The binder covered a mostly β-sheet surface of its target, a DUF4189 domain-containing protein from Gammaproteobacteria. The site included a strand available for backbone pairing, a hydrophobic patch and several lysine-bearing loops.

Target sequence: MKKSLKHLLCLGLLGLSGSVYAEGGSCPSGYYPVGGQGAQGCAPIPNYNNGRQQGGSQPPPRPTGYWVKTWGAIAPSPKGGVLGTAVGADSKAEAERLALADCKKKGGQSCQVDLAYHNQCAAMILGDKTYNVAHAASVDEASRIGIKLCYNKNGACSVYYSACTEPRFVKY

Starting minibinder, 66 residues: DENPNVVNGRPAEKIDALLAQHPELEAEAERAAEAAPSVPGVSPEQERKFRRIMARQAMVEELLEQ

Binder N5, V7 and G9 paired backbone to backbone with target H135, V133 and Y131. The binder's third helix lay across the neighbouring surface, from target Y160 past L126 to P78 and K79. Nothing here was measured at the bench: the structures and the effects on binding were all computed. Each mutant was made from the best design so far, which I call the template, and mutations always refer to the binder.

## Mutant 1: R10H/F50L

R10H/F50L was a large predicted regression from the starting template. In helix 3, F50 had rested against target G81, V82, L83, M124, L126 and Y160, and the smaller leucine no longer reached L83 or M124. Loop position 10 only grazed target T130 with either side chain. Poorer filling of the hydrophobic patch was a plausible cause, though this pair could not separate the mutations.

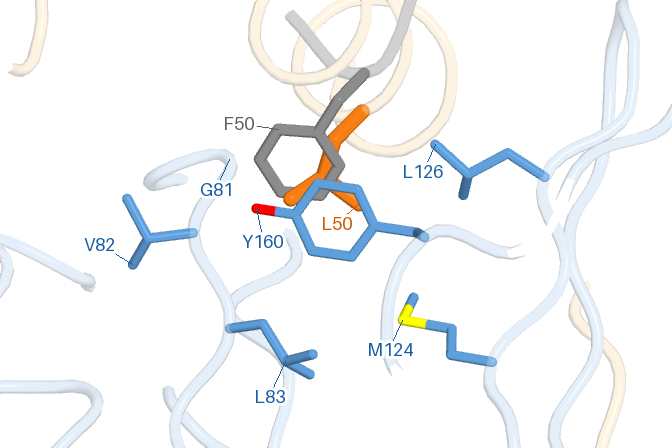
F50L, with the old side chain gray, the new one orange and target G81, V82, L83, M124, L126 and Y160 blue. Dashes in these pictures mark polar contacts in a single prediction; the description keeps to bonds found in a majority of the models.

## Mutant 2: R51Q

Once R51Q went in, the template was predicted to be outperformed. This helix 3 arginine had only brushed target G80 and G81, whereas glutamine settled against G81 and hydrogen-bonded to its backbone. A shorter, neutral amide probably suited the exposed backbone around a glycine. Elsewhere, binder R10, K49 and R56 gained hydrogen bonds, while D16 lost its salt bridge to target K129. R51Q was carried forward.

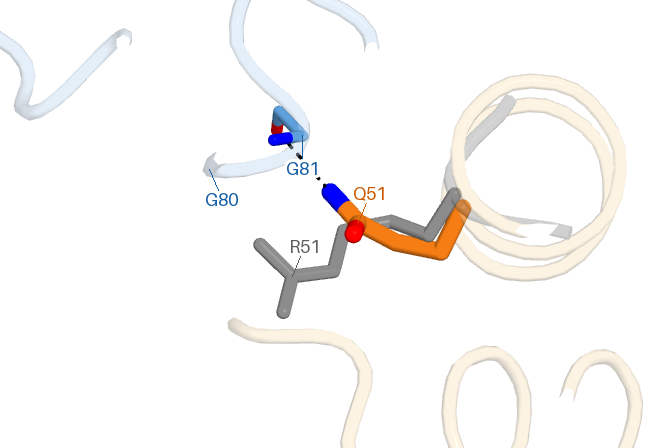
R51Q beside target G80 and G81.

## Mutant 3: L25P

Compared with the template, L25P produced looser predicted binding and was dropped. Neither residue at this helix 2 position had a lasting contact with the target, and new contacts from binder E13 and S38 did not explain the decline. Proline lacks the backbone NH that a helix uses, so it may have disturbed the binder's fold.

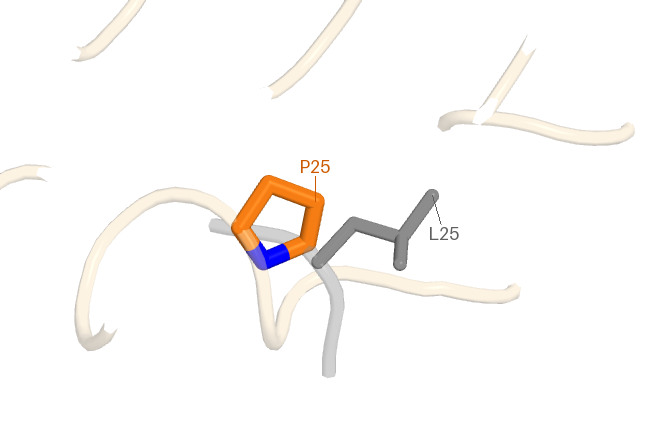
L25P, with the old binder laid onto the new pose and no target residue close enough to draw.

## Mutant 4: M54Q

With M54Q, the modelled binder held the target far less firmly. The helix 3 methionine had lain against target P78, G81 and Y131. Glutamine lost Y131, and nearby binder K49 and R56 lost hydrogen bonds. The two side chains are similar in length, which suggested that this spot beside an aromatic ring needed something nonpolar. M54 stayed.

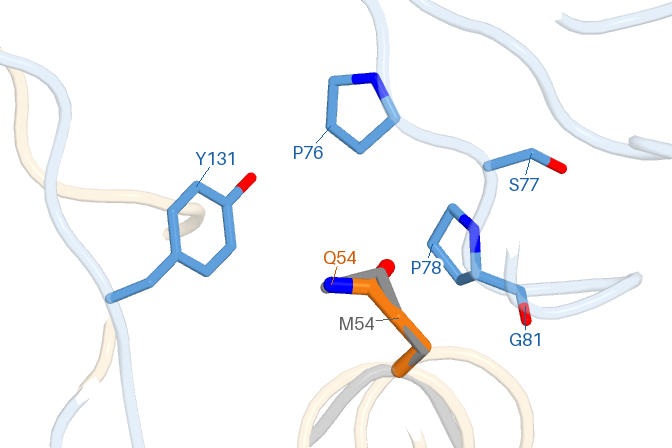
M54Q near target P76, S77, P78, G81 and Y131, with the old binder overlaid on the new pose.

## Mutant 5: K49Y

Binding was expected to be poorer after K49Y, so the template stood. From helix 3, lysine had hydrogen-bonded to target S158 and the backbones of L126 and A156, while tyrosine merely skimmed L126. A flexible chain ending in an ammonium group can serve several acceptors at once, something the rigid ring apparently could not reproduce.

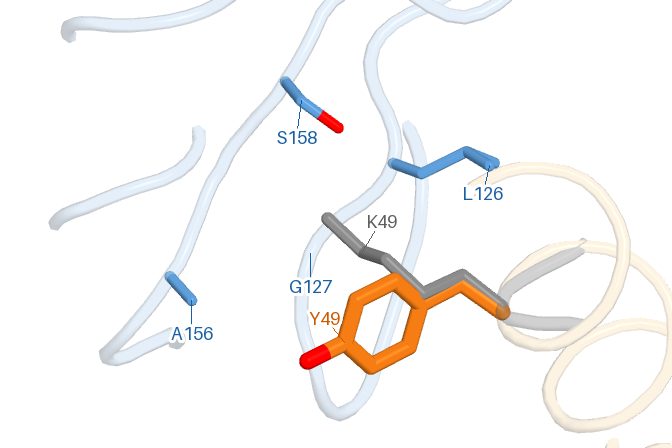
K49Y with target L126, G127, A156 and S158.

## Mutant 6: A12T

A12T amounted to no real predicted change from the template and was not kept. Neither alanine nor threonine at this helix 1 position touched the target consistently, so the added hydroxyl and methyl presumably had no partner.

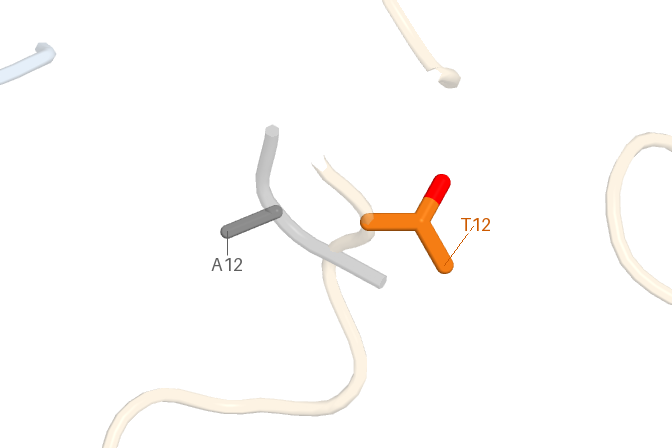
A12T, with the old binder placed on the new pose and no target residue within drawing range.

## Mutant 7: F50L

When F50L went ahead alone, the template remained the better predicted binder. Leucine kept target L126 and Y160 but gave up G81, V82, L83 and M124. This isolated a cost at position 50, probably because leucine could not span the patch as a flat ring did. The drop was smaller than with R10H/F50L, but the templates differed too, so R10H could not simply be blamed for the gap.

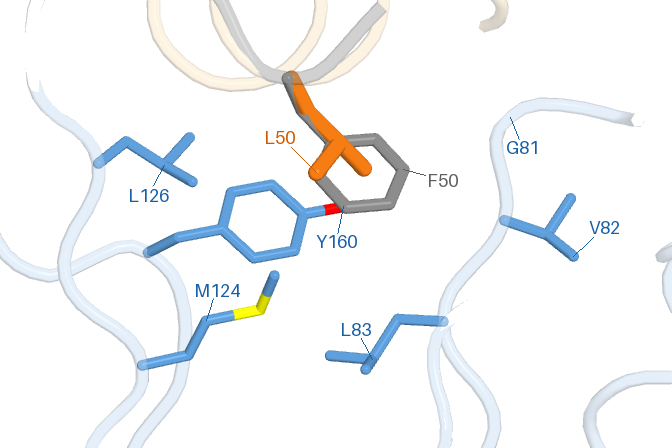
F50L against target G81, V82, L83, M124, L126 and Y160.

## Mutant 8: D16G

Set against the template, D16G gave roughly equivalent computed binding and was not adopted. The helix 1 aspartate now made only glancing contact with target K129, and glycine made no steady contact. There seemed to be little to lose by removing the carboxylate.

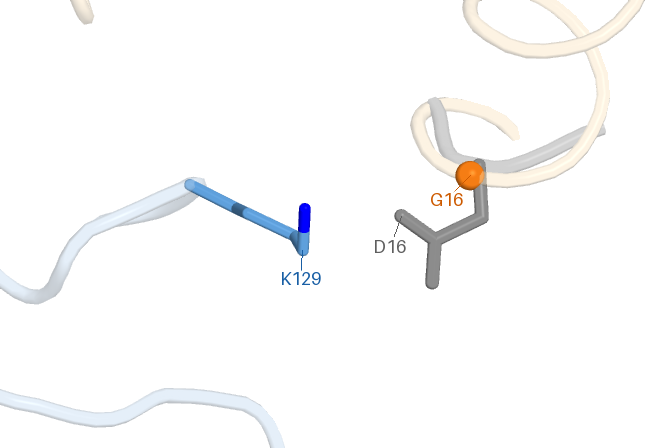
D16G near target K129.

## Mutant 9: N8V/R10M

With N8V/R10M, the binder was predicted to hold on about as firmly, and the template was unchanged. Strand position 8 stayed at the fringe of target Y131 and N132. Methionine gave up R10's hydrogen bond to target Q112 and its salt bridge to D114. Binder E13 and D16 gained salt bridges to target K153 and K129, which may have offset the loss.

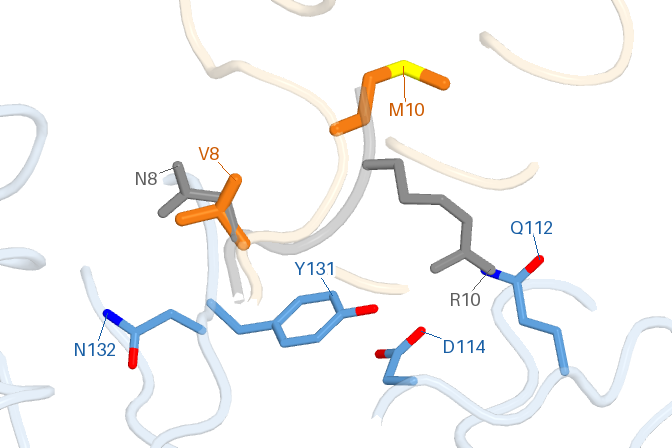
N8V/R10M with target Q112, D114, Y131 and N132.

## Mutant 10: V7D/R10H

Predicted binding was poorer after V7D/R10H, and both were discarded. V7 had paired with the backbone of target V133, whereas aspartate contacted N132 and formed a salt bridge with K153. Binder N5 also lost its backbone pairing with target H135, and histidine lacked R10's links to Q112 and D114. Since R10 had been replaceable in the previous mutant, disrupted strand pairing was the likelier cause, consistent with aspartate being a poor strand former.

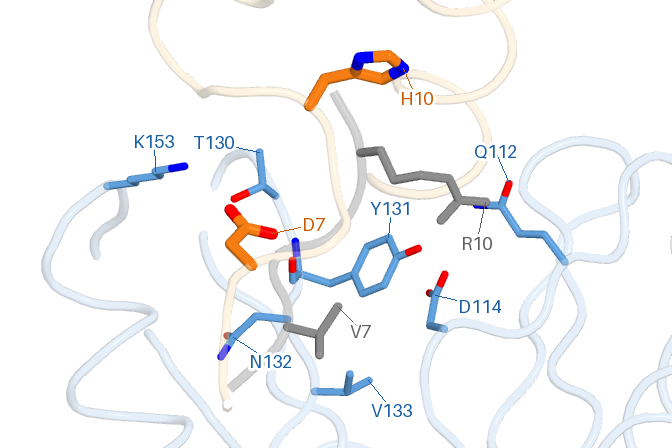
V7D/R10H among target Q112, D114, T130, Y131, N132, V133 and K153.

## Mutant 11: Q57R/E62G

Q57R/E62G was a predicted step back from the template and was left behind. In helix 3, arginine kept Q57's contact with target P78 and added packing and a hydrogen bond to Y131. Glycine removed E62's salt bridge to target K79, and binder R10 and K49 lost hydrogen bonds. Those losses, or glycine's tendency to loosen a helix, may have outweighed the gain.

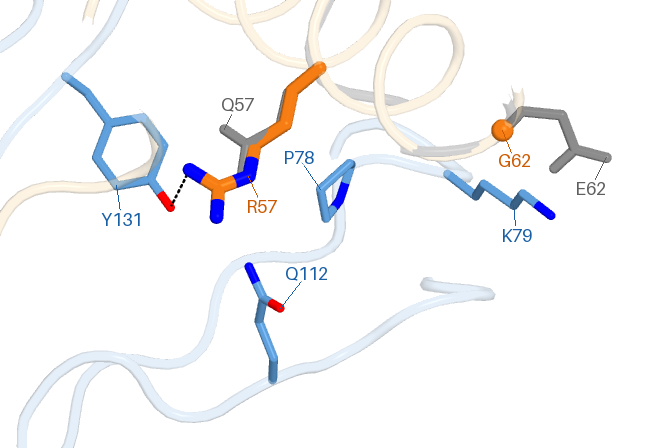
Q57R/E62G with target P78, K79, Q112 and Y131.

## Mutant 12: F50I/A58T

After F50I/A58T, the template was still by far the better predicted binder. Isoleucine reached only target L126 and Y160, and threonine, further along helix 3, kept target P78 but lost K79. The whole binder shifted, and its G9 no longer paired with target Y131. Both new residues are β-branched and may have sat awkwardly in the helix, but their effects could not be separated.

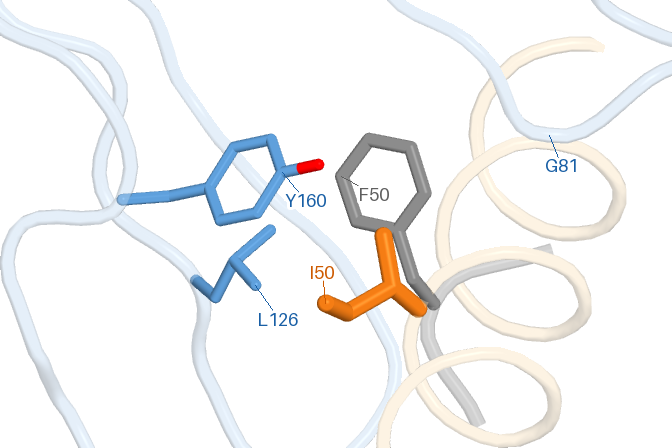
F50I near target G81, L126 and Y160, with the old binder superimposed on the new pose.

## Mutant 13: E2D

Relative to the template, E2D produced essentially equivalent predicted binding and was not retained. Either acid in this N-terminal loop only brushed target L149, so shortening the side chain while keeping its charge changed little at the interface.

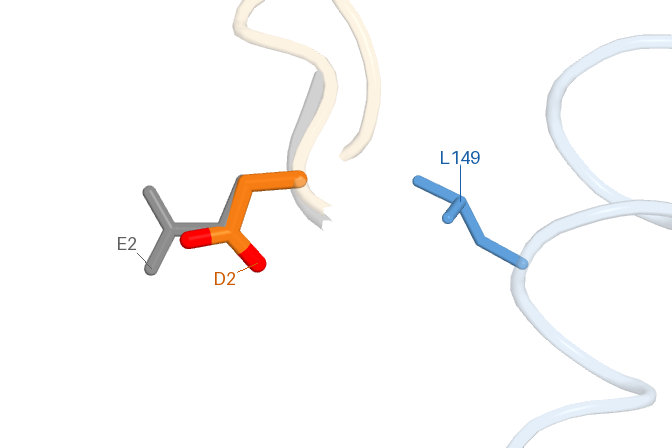
E2D beside target L149.

## Mutant 14: V42F/F50H

With V42F/F50H, the binder's computed hold was much weaker, and the pair was rejected. Loop position 42 leaned on target Y160 before and after. Histidine at 50 hydrogen-bonded to Y160 and kept V82 and L126, but lost target G81, L83 and M124. A smaller, polar ring probably suited this greasy patch poorly, although V42F could have contributed.

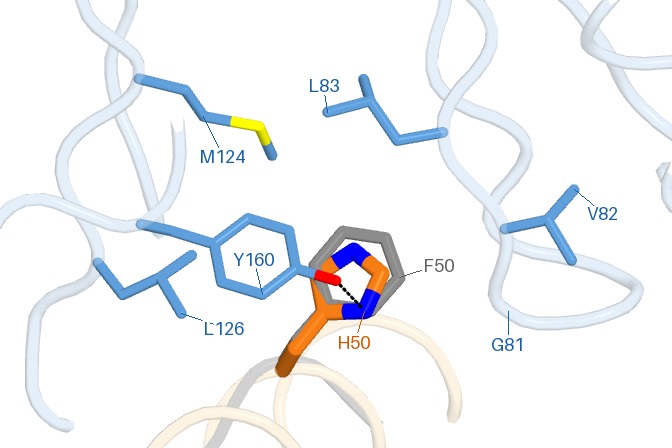
F50H with target G81, V82, L83, M124, L126 and Y160.

## Mutant 15: Q57D

Binding was expected to be comparable after Q57D, so the template stayed. Aspartate lay against target P78 as glutamine had, suggesting that this helix 3 contact did not require the amide. Binder R10 lost its hydrogen bond to target Q112 without evident cost.

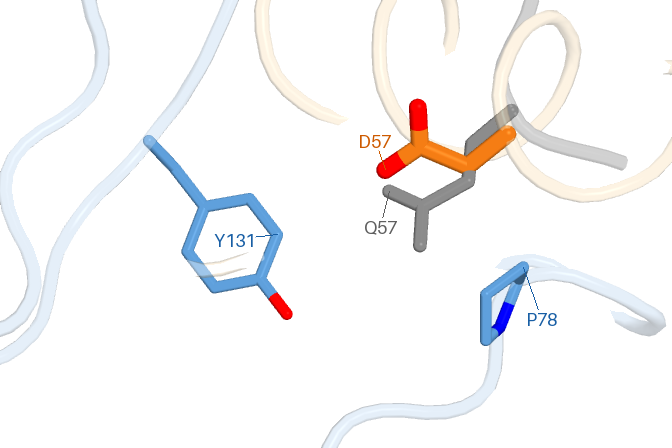
Q57D next to target P78 and Y131.

## Mutant 16: F50A

F50A was a severe predicted regression and was not kept. No reliable bound arrangement emerged, so there were no new contacts to read. Cutting the ring back to a methyl presumably left the patch around target L83, M124, L126 and Y160 unfilled, depriving helix 3 of its anchor.

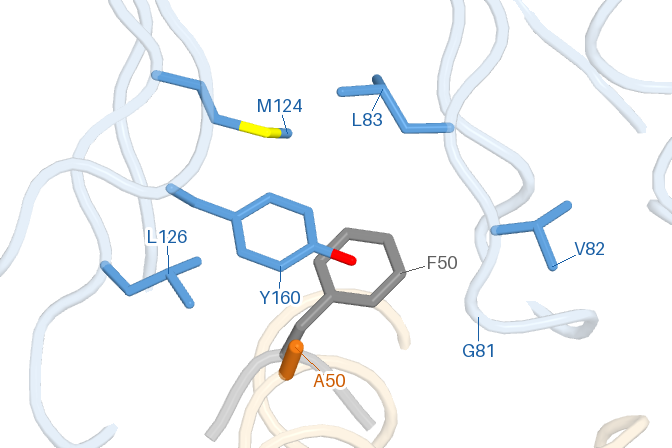
F50A shown with target G81, V82, L83, M124, L126 and Y160.

## Mutant 17: P11S

Once P11S was made, the template was outperformed in the prediction, and this mutant replaced it. Neither residue had a steady contact with the target, so contacts at this position did not explain the gain. Serine may have let the loop between the binder's strand and helix 1 relax, but that is conjecture.

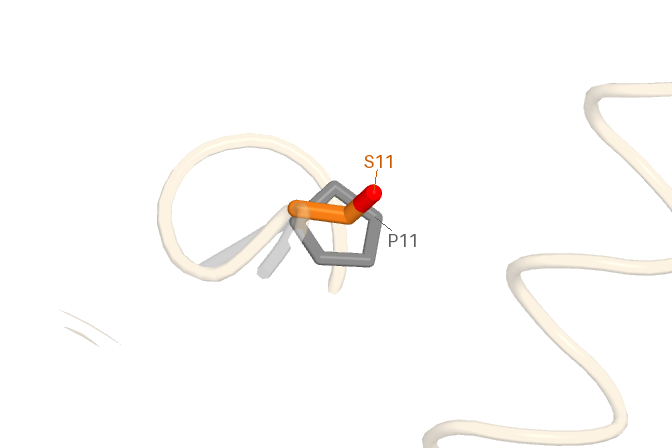
P11S, with no target residue near enough to be drawn.

## Mutant 18: E2D

Compared with the new template, E2D again gave about the same predicted binding and was left out. Both acids still only grazed target L149, a nonpolar side chain with little to offer a carboxylate.

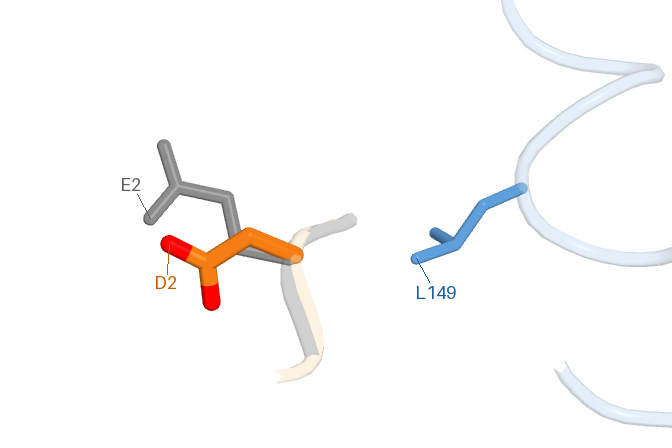
E2D near target L149.

## Mutant 19: E2F/D16W

With E2F/D16W, the binder was predicted to hold the target more firmly, and both were kept. Position 2 remained marginal to target L149. Where D16 had scarcely reached target K129, tryptophan nestled against K129, T130, K153 and N154 and hydrogen-bonded to T130. An indole can lie along lysine's hydrocarbon stem while donating a hydrogen bond. Binder L19, E26 and R56 also gained contacts with K129, while R10 lost ones with target P76 and P78. The contacts pointed to D16W, but neither mutation was tested alone.

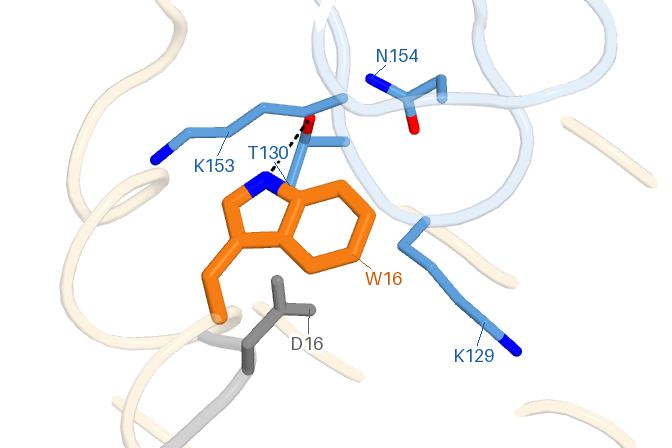
D16W with target K129, T130, K153 and N154.

## The resulting design

The best design overall carried E2F/P11S/D16W/R51Q. It was predicted to bind far better than the start, with a confidently modelled interface.

Final sequence: DFNPNVVNGRSAEKIWALLAQHPELEAEAERAAEAAPSVPGVSPEQERKFQRIMARQAMVEELLEQ

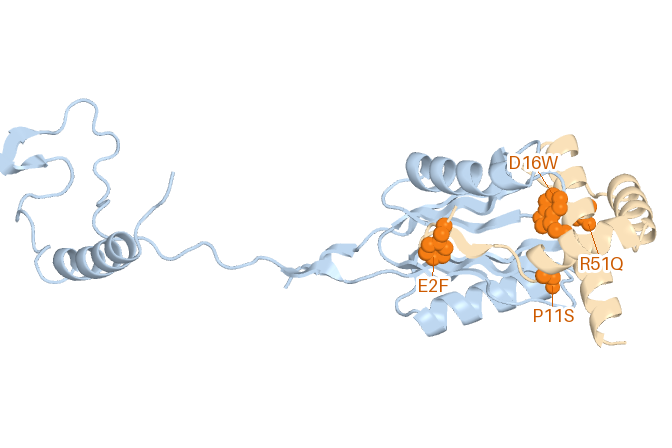
The whole final complex, with the target pale blue, the binder pale orange and the side chains that differ from the start as orange spheres.

## What this target wanted

The predictions favored a nonpolar centre on binder helix 3. F50 spanned the patch from target G81 and L83 to L126 and Y160, and every mutant that replaced it fared worse. M54, against target P78 and Y131, was strongly preferred to glutamine. Around that centre, the predictions favored flexible hydrogen-bond donors that reached target backbone: K49 at target L126 and A156, and Q51 at target G81.

They also favored keeping binder N5 to G9 paired with the target strand, with valine at position 7. The best design had serine in the loop at 11 and a large aromatic at 16 against target K129 and K153, though the latter arrived together with E2F. Positions 8, 12 and 57 looked more tolerant.

The changes to avoid, by these predictions, were smaller or polar residues at 50, a polar amide at 54, tyrosine at 49 and proline within helix 2. Paired mutations also cast suspicion on aspartate at 7 and glycine at 62. A new salt bridge or hydrogen bond did not rescue mutants that gave up the strand pairing or the central hydrophobic packing.